# Substitutions in a minibinder against a bacterial DUF6573 family protein

The target is a bacterial DUF6573 family protein.

Target sequence: MQQPEHPNNLFGEPIHVYARAQAIADGNLIDVSDTAREAGFHIPVALTAAAWSDCVAWSNEDSQRQVQQDEAGRLWDVLWMASLAARRAPGAETVLFSLYRVPRGGRAVRPRRTTLRLIVGPGDDAAPVITILTPYED

Starting binder: MTVEEIFETFKATGNFFRFARLVIREFKAGELTPEEAEELLRLVRAAGQDEDELELVRENVNEAAEEAAR

Predicted complex (target, then binder):
Amino acid sequence: MQQPEHPNNLFGEPIHVYARAQAIADGNLIDVSDTAREAGFHIPVALTAAAWSDCVAWSNEDSQRQVQQDEAGRLWDVLWMASLAARRAPGAETVLFSLYRVPRGGRAVRPRRTTLRLIVGPGDDAAPVITILTPYED
Amino acid sequence: MTVEEIFETFKATGNFFRFARLVIREFKAGELTPEEAEELLRLVRAAGQDEDELELVRENVNEAAEEAAR
């Protein structure tokens, strides 16, 4: 009986996966682990670009058009609610949670409710990591 | 910041998320004692804040205290 060496595709080649480190380098994930640690997370955390754009991104021009905010504060709100949701669902590998943020664009000045998803999964080294994404993303 | 300054900021803004971050940061910086952090949580609880959110702050303060003791 032949011994398997390591996981490969059907042709014996290593599966070429899009590494998390590459996704961060490409800007498809934004590493927020430092702020997440402040909110009580103990493993690496990243937001997808879509989640960042919807809930965090905020320019000086947005402040002038809408209401004074900044990205650091908006990011904190996401990560604080994510931490609370994770504590309310211990052991879950996927959690939906809601937060209020001012939608970027137009002239909105009041927070509106939106939903994000938190997924716990293996990182590039197989150790657990957290990805926060919009609910319609894969 | 003092207990009074932090609590007045919370009352002026109504922003618990900023309050939570401020308490955690001030505790880690040595500017609040554990007793002062608990006093702040008690004051905000009396103002109607949800217990799960207060407990998250308390857990972060406790973890910071344990980390500092190592």
């Amino acid at each position: 009986m032949q011994q398997p060496e390591h996981p490969n595709n059907l042709f014996g080649e290593p599966i070429h996966v899009y590494a998390r480190a590459q996704a961060i380098a490409d800007g498809n994930l934004i590493d927020v682990s430092d702020t997440a640690r402040e909110a009580g997370f103990h493993i690496p955390v990243a937001l997808t670009a879509a989640a960042w754009s919807d809930c965090v991104a905020w320019s000086n021009e947005d402040s002038q058009r809408q209401v004074q905010q900044d990205e650091a504060g908006r990011l904190w709100d996401v990560l604080w609610m994510a931490s609370l949701a994770a504590r309310r669902a211990p052991g879950a590998e996927t959690v939906l949670f809601s937060l209020y943020r001012v939608p970027r664009g137009g002239r909105a000045v009041r927070p509106r409710r939106t939903t994000l998803r938190l997924i716990v999964g293996p990182g590039d080294d197989a150790a657990p990591v957290i990805t926060i994404l919009t609910p319609y993303e894969d | 910041m003092t207990v009074e300054e932090i609590f007045e900021t919370f009352k002026a803004t109504g922003n618990f998320f900023r309050f939570a971050r401020l308490v955690i940061r001030e505790f880690k910086a040595g500017e609040l004692t554990p007793e002062e952090a608990e006093e702040l949580l008690r004051l905000v609880r009396a103002a109607g804040q949800d217990e799960d959110e207060l407990e998250l702050v308390r857990e972060n303060v406790n973890e910071a205290a344990e980390e500092a003791a190592r």

All structures and outcomes here are computed predictions, not experimental measurements.

## The binder's helix 2

Problem: Say whether R21L raises predicted binding.

Solution: It doesn't; it lowers it sharply. The binder's Arg21 forms a salt bridge with target Glu38 and rests against target Trp76. Leucine offers a hydrophobic surface but no charge, which probably explains why the variant has no reliable docked position.

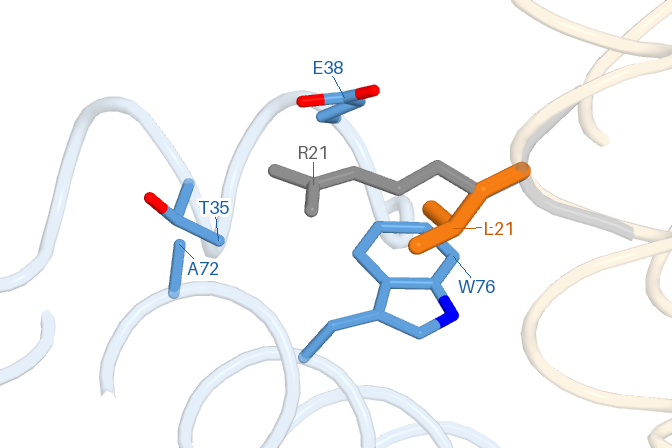
R21L near target Glu38 and Trp76, with the old side chain gray, the new one orange and target residues blue. Throughout, dashed lines are the polar contacts of just the one model drawn; only those that persist from model to model count as bonds in the text.

Problem: Evaluate the effect of F16V on predicted affinity.

Solution: Predicted affinity decreases greatly. The binder's Phe16 lies against target Trp80. Valine is probably too short to replace that aromatic contact, and the binder's placement becomes uncertain.

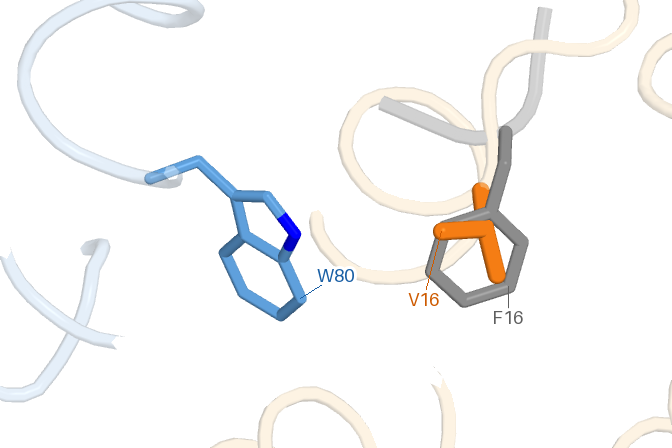
F16V beside target Trp80.

## The binder's helices 3 and 4

Problem: True or false: relative to the best design so far, P34L would favor predicted binding.

Solution: False; it is predicted to disfavor binding. The binder's Pro34, in helix 3, has no stable contact with the target, so contacts do not explain why the variant docks unreliably.

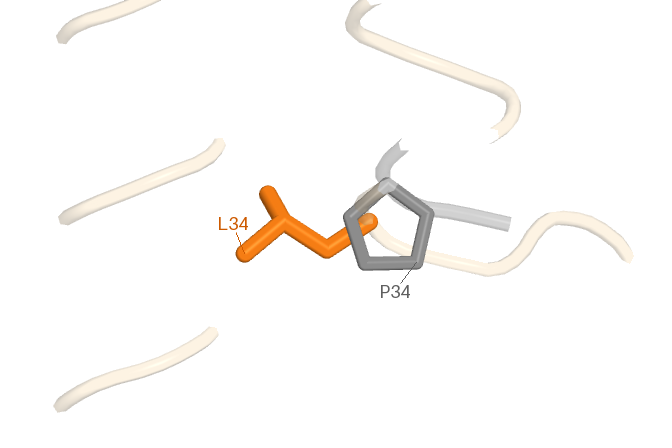
P34L, with no target residue close enough to draw.

Problem: Say whether E53A raises predicted binding.

Solution: It doesn't; it lowers it greatly, leaving the docking uncertain. The binder's Glu53, in helix 4, only grazes target Trp80 and Leu84. Alanine removes its reach and polarity, but such light contacts hardly explain so large a loss.

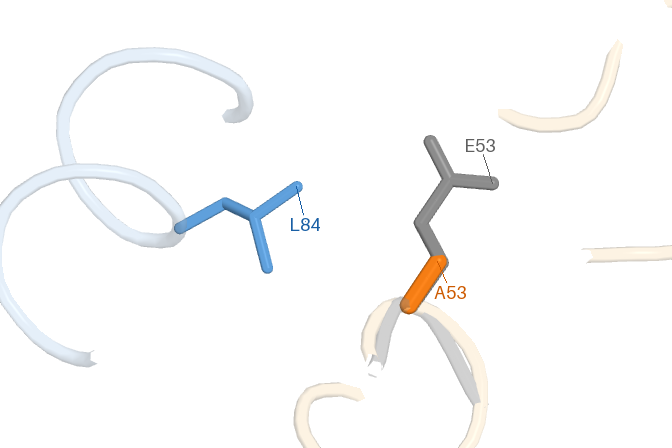
E53A beside target Leu84.

Problem: Evaluate the effect of L56Y on predicted affinity.

Solution: Predicted affinity decreases sharply. In helix 4, the binder's Leu56 nestles among target Trp80, Ser83, Leu84 and Arg87. Tyrosine's larger, rigid ring may not fit there, and no dependable complex emerges.

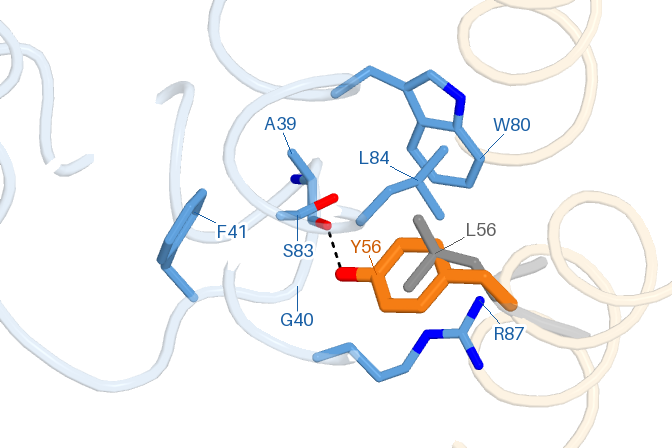
L56Y among target residues including Trp80, Ser83, Leu84 and Arg87.

Problem: True or false: A37V would favor predicted binding.

Solution: True, and this variant becomes the best design so far. Neither alanine nor valine at this helix 3 position holds a contact with the target. The gain may come from packing within the binder.

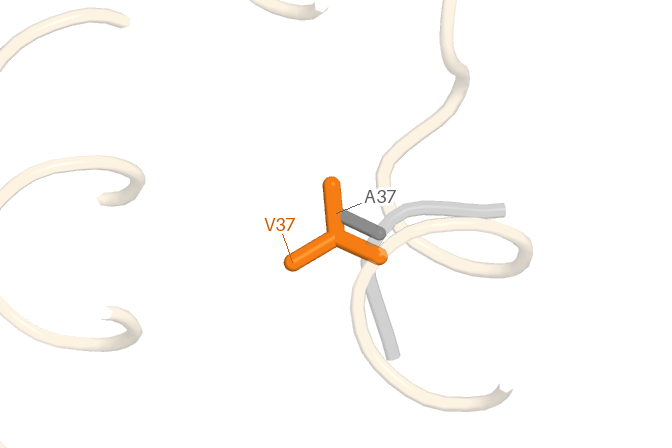
A37V, with no target residue within drawing range.

## Charged contacts with the target's Glu38 and Arg88

Problem: Say whether R25E raises predicted binding.

Solution: It doesn't; it lowers it greatly. The binder's Arg25, in helix 2, makes a second salt bridge to target Glu38. Glutamate likely turns that attraction into repulsion, and the variant finds no convincing placement.

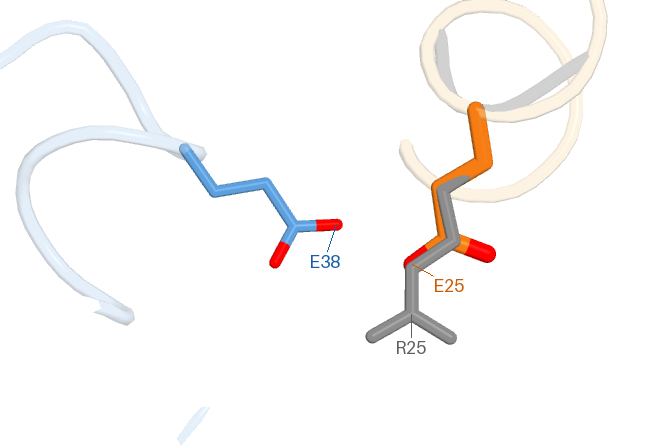
R25E beside target Glu38.

Problem: Evaluate the effect of R21Q/D50E on predicted affinity.

Solution: Predicted affinity decreases steeply, and docking is unreliable. Glutamine cannot replace the salt bridge from binder Arg21 to target Glu38. The binder's loop residue Asp50 pairs with target Arg88, and glutamate keeps that charge on a longer arm. Either substitution could contribute.

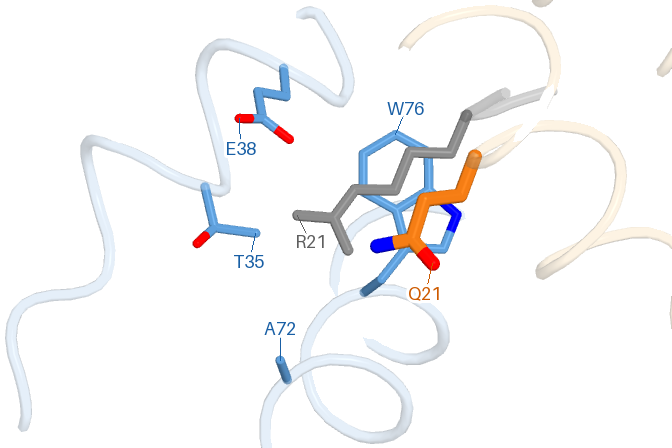
R21Q near target Glu38 and Trp76.

Problem: True or false: R21I/D52E would favor predicted binding.

Solution: False; it is predicted to disfavor binding strongly, with no trustworthy complex. Isoleucine removes the charge facing target Glu38, while glutamate lengthens binder Asp52, a helix 4 partner of target Arg88. Losing Arg21 may suffice, so D52E cannot be judged separately.

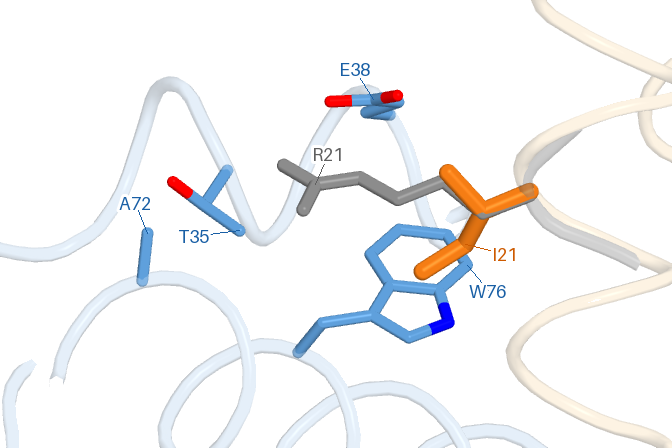
R21I near target Glu38 and Trp76.

Problem: Say whether R21M raises predicted binding.

Solution: It doesn't; it lowers it greatly, and placement is again uncertain. Methionine is long and flexible, like arginine, and could plausibly lie against target Trp76. The missing ingredient appears to be positive charge for target Glu38.

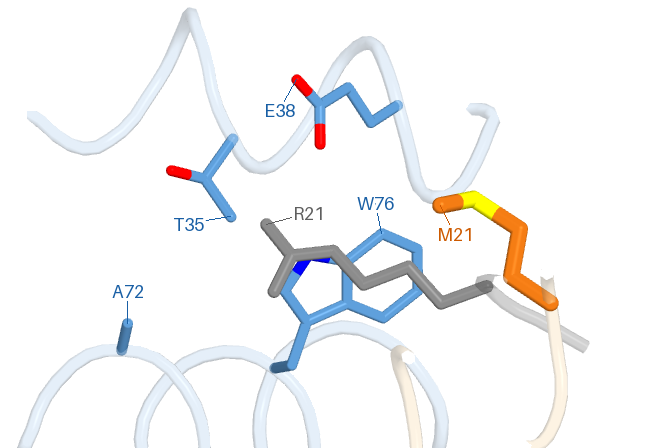
R21M near target Glu38 and Trp76.

## Around the target's Ala39 and Gly40

Problem: Evaluate the effect of A46G/N60I on predicted affinity.

Solution: Predicted affinity increases greatly, making this the best design so far. Binder position 46, in helix 3, has no lasting target contact before or after. In helix 4, Asn60's hydrogen bond to the backbone of target Gly40 gives way to Ile60 packing against target Ala39 and Gly40.

Binder Glu53 also gains a hydrogen bond to target Trp80, while binder Ile24 and Leu56 lose their packing against target Trp80 and Arg87, respectively. Isoleucine plausibly suits the small target residues it covers, but neither substitution is tested alone.

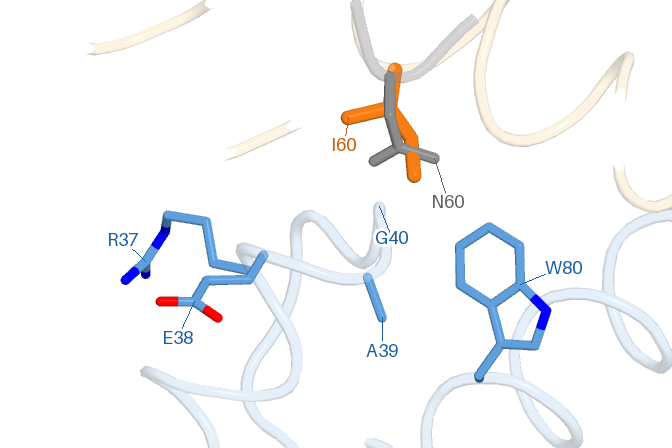
N60I near target Glu38, Ala39, Gly40 and Trp80.

Problem: True or false: I60K would favor predicted binding.

Solution: False; it is predicted to disfavor binding heavily. Target Ala39 and Gly40, which binder Ile60 covers, offer no countercharge for lysine. That mismatch may be why the docking becomes doubtful.

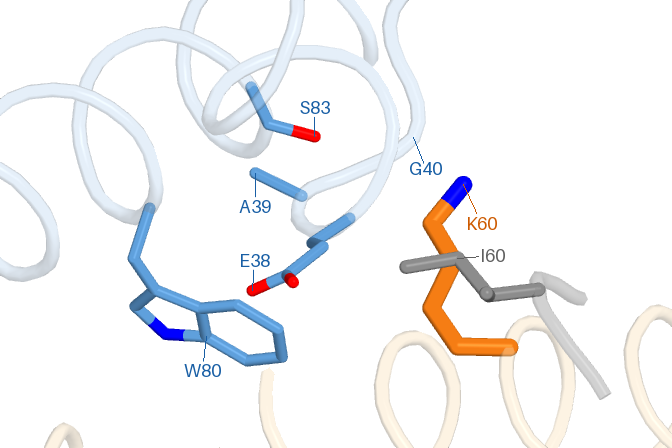
I60K near target Ala39, Gly40 and Trp80.

Problem: Say whether R18G raises predicted binding.

Solution: It doesn't; predicted binding is essentially flat, so Arg18 stays. This helix 2 residue of the binder forms a salt bridge with target Asp77, touches target Gly73 and hydrogen-bonds to its backbone. Glycine keeps none of these contacts, suggesting they add little overall.

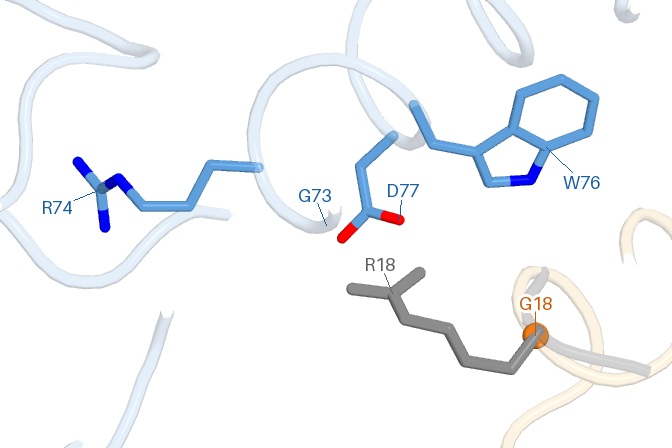
R18G near target Gly73 and Asp77.

Problem: Evaluate the effect of I24N on predicted affinity.

Solution: Predicted affinity decreases greatly, with no credible docking. The binder's Ile24, in helix 2, now only brushes target Glu38 and Trp80. Polar asparagine may disturb hydrophobic packing that supports the interface, though the contacts alone cannot establish this.

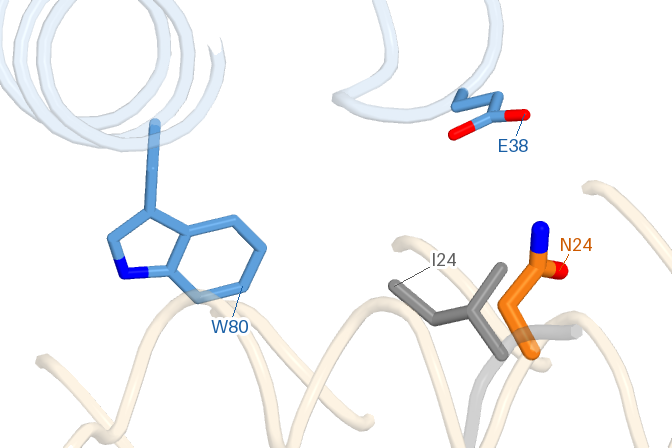
I24N near target Glu38 and Trp80.

Problem: True or false: R21Q/I60T would favor predicted binding.

Solution: False; it is predicted to disfavor binding strongly. Binder Gln21 still rests against target Trp76 but has no salt bridge to target Glu38, and the smaller Thr60 merely skims target residues 38 to 40.

Binder Glu53 loses its hydrogen bond to target Trp80 and binder Glu59 its packing against target Arg87, although binder Glu63 gains packing against target His42. The loss fits the other Arg21 variants, but threonine may share responsibility.

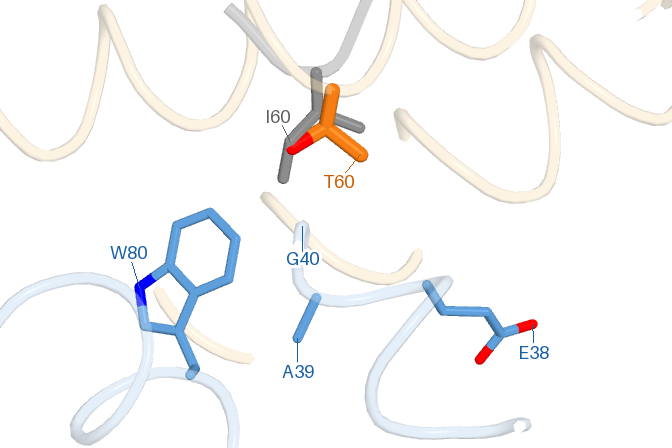
I60T near target Glu38, Ala39 and Gly40.

## Around the target's Trp76 and Asp77

Problem: Say whether F17P raises predicted binding.

Solution: It does, and this becomes the best design so far. In the binder's helix 2, Pro17 keeps Phe17's backbone hydrogen bond to target Trp76 and its contact with target Trp80, but gives up target Asp77 and Met81. Binder Leu56 regains contact with target Arg87. Proline often suits a helix's first turn, so it may steady this segment.

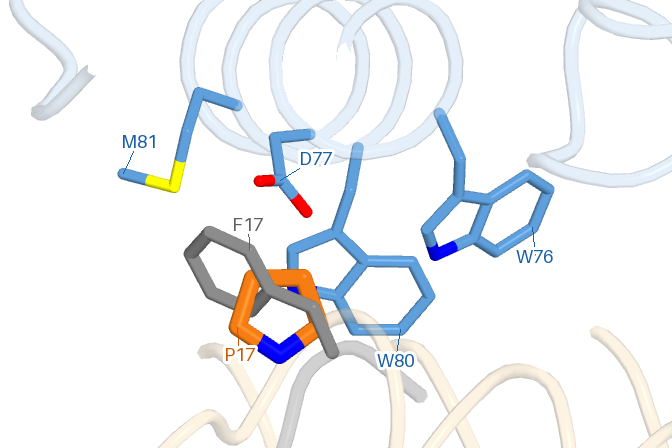
F17P near target Trp76, Asp77, Trp80 and Met81.

Problem: Evaluate the effect of R18I/I60H on predicted affinity.

Solution: There is no discernible effect on predicted affinity, and neither substitution is kept. Binder Ile18 gives up arginine's contacts, only grazing target Trp76 and Asp77. Binder His60 no longer packs against target Gly40, but hydrogen-bonds to the backbone of target Ala39 and lies against that residue and Trp80.

Elsewhere, binder Asn15 and Pro17 gain contacts with target Asp77, and binder Ile24 with target Trp80, while the binder's Leu56 and Glu63 lose target Ser83 and His42, respectively. These gains and losses may cancel.

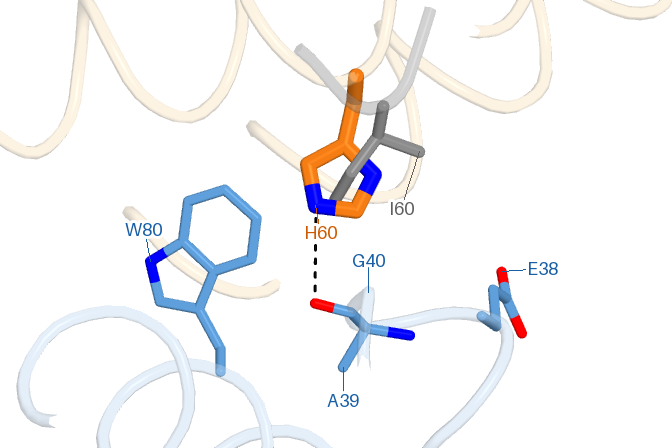
I60H near target Ala39, Gly40 and Trp80.

Problem: True or false: R18L would favor predicted binding.

Solution: False; predicted binding is about the same, so arginine remains. Binder Leu18 loses the links to target Gly73 and Asp77 and scarcely reaches target Trp76. Binder Arg21 also stops packing against target Glu38. Once more, position 18 appears tolerant.

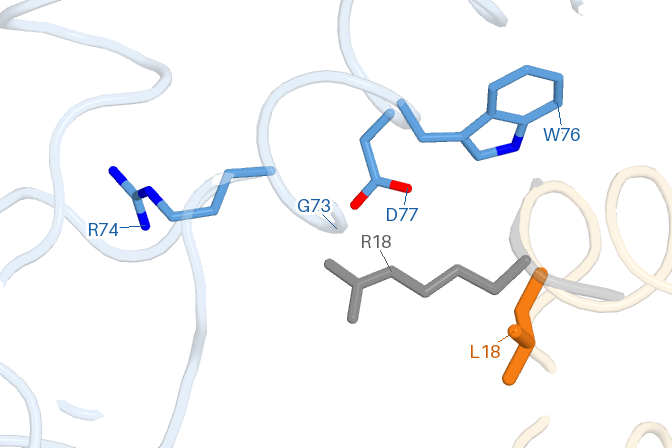
R18L near target Gly73, Trp76 and Asp77.

## What the target wants from a binder

The best design overall carries F17P/A37V/A46G/N60I. It is predicted to bind far better than the starting binder, with a confidently modelled interface.

Final sequence: MTVEEIFETFKATGNFPRFARLVIREFKAGELTPEEVEELLRLVRGAGQDEDELELVREIVNEAAEEAAR

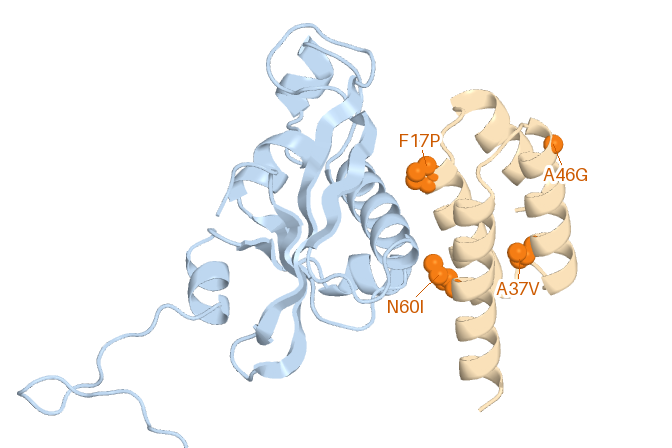
The final complex, with the target pale blue, the binder pale orange and side chains differing from the start as orange spheres.

The predictions favor hydrophobic cover for target Trp80, supplied by binder Phe16, Pro17, Ala20, Leu56 and Val57, with Glu53 adding a hydrogen bond and Ile24 retained nearby. They favor binder arginines at 21 and 25 facing target Glu38. Binder Asp50, Asp52 and Glu59 complement target Arg87 and Arg88, though none is tested alone.

At binder position 60, isoleucine appears to suit target Ala39 and Gly40, and histidine is tolerated alongside R18I. Position 18 is permissive despite its salt bridge. Away from the target, the predictions favor binder Pro34 and Val37.

They argue against removing the binder's positive charge at 21, reversing it at 25, shrinking Phe16 or Glu53, making position 24 polar, enlarging Leu56 to tyrosine, or placing lysine at 60.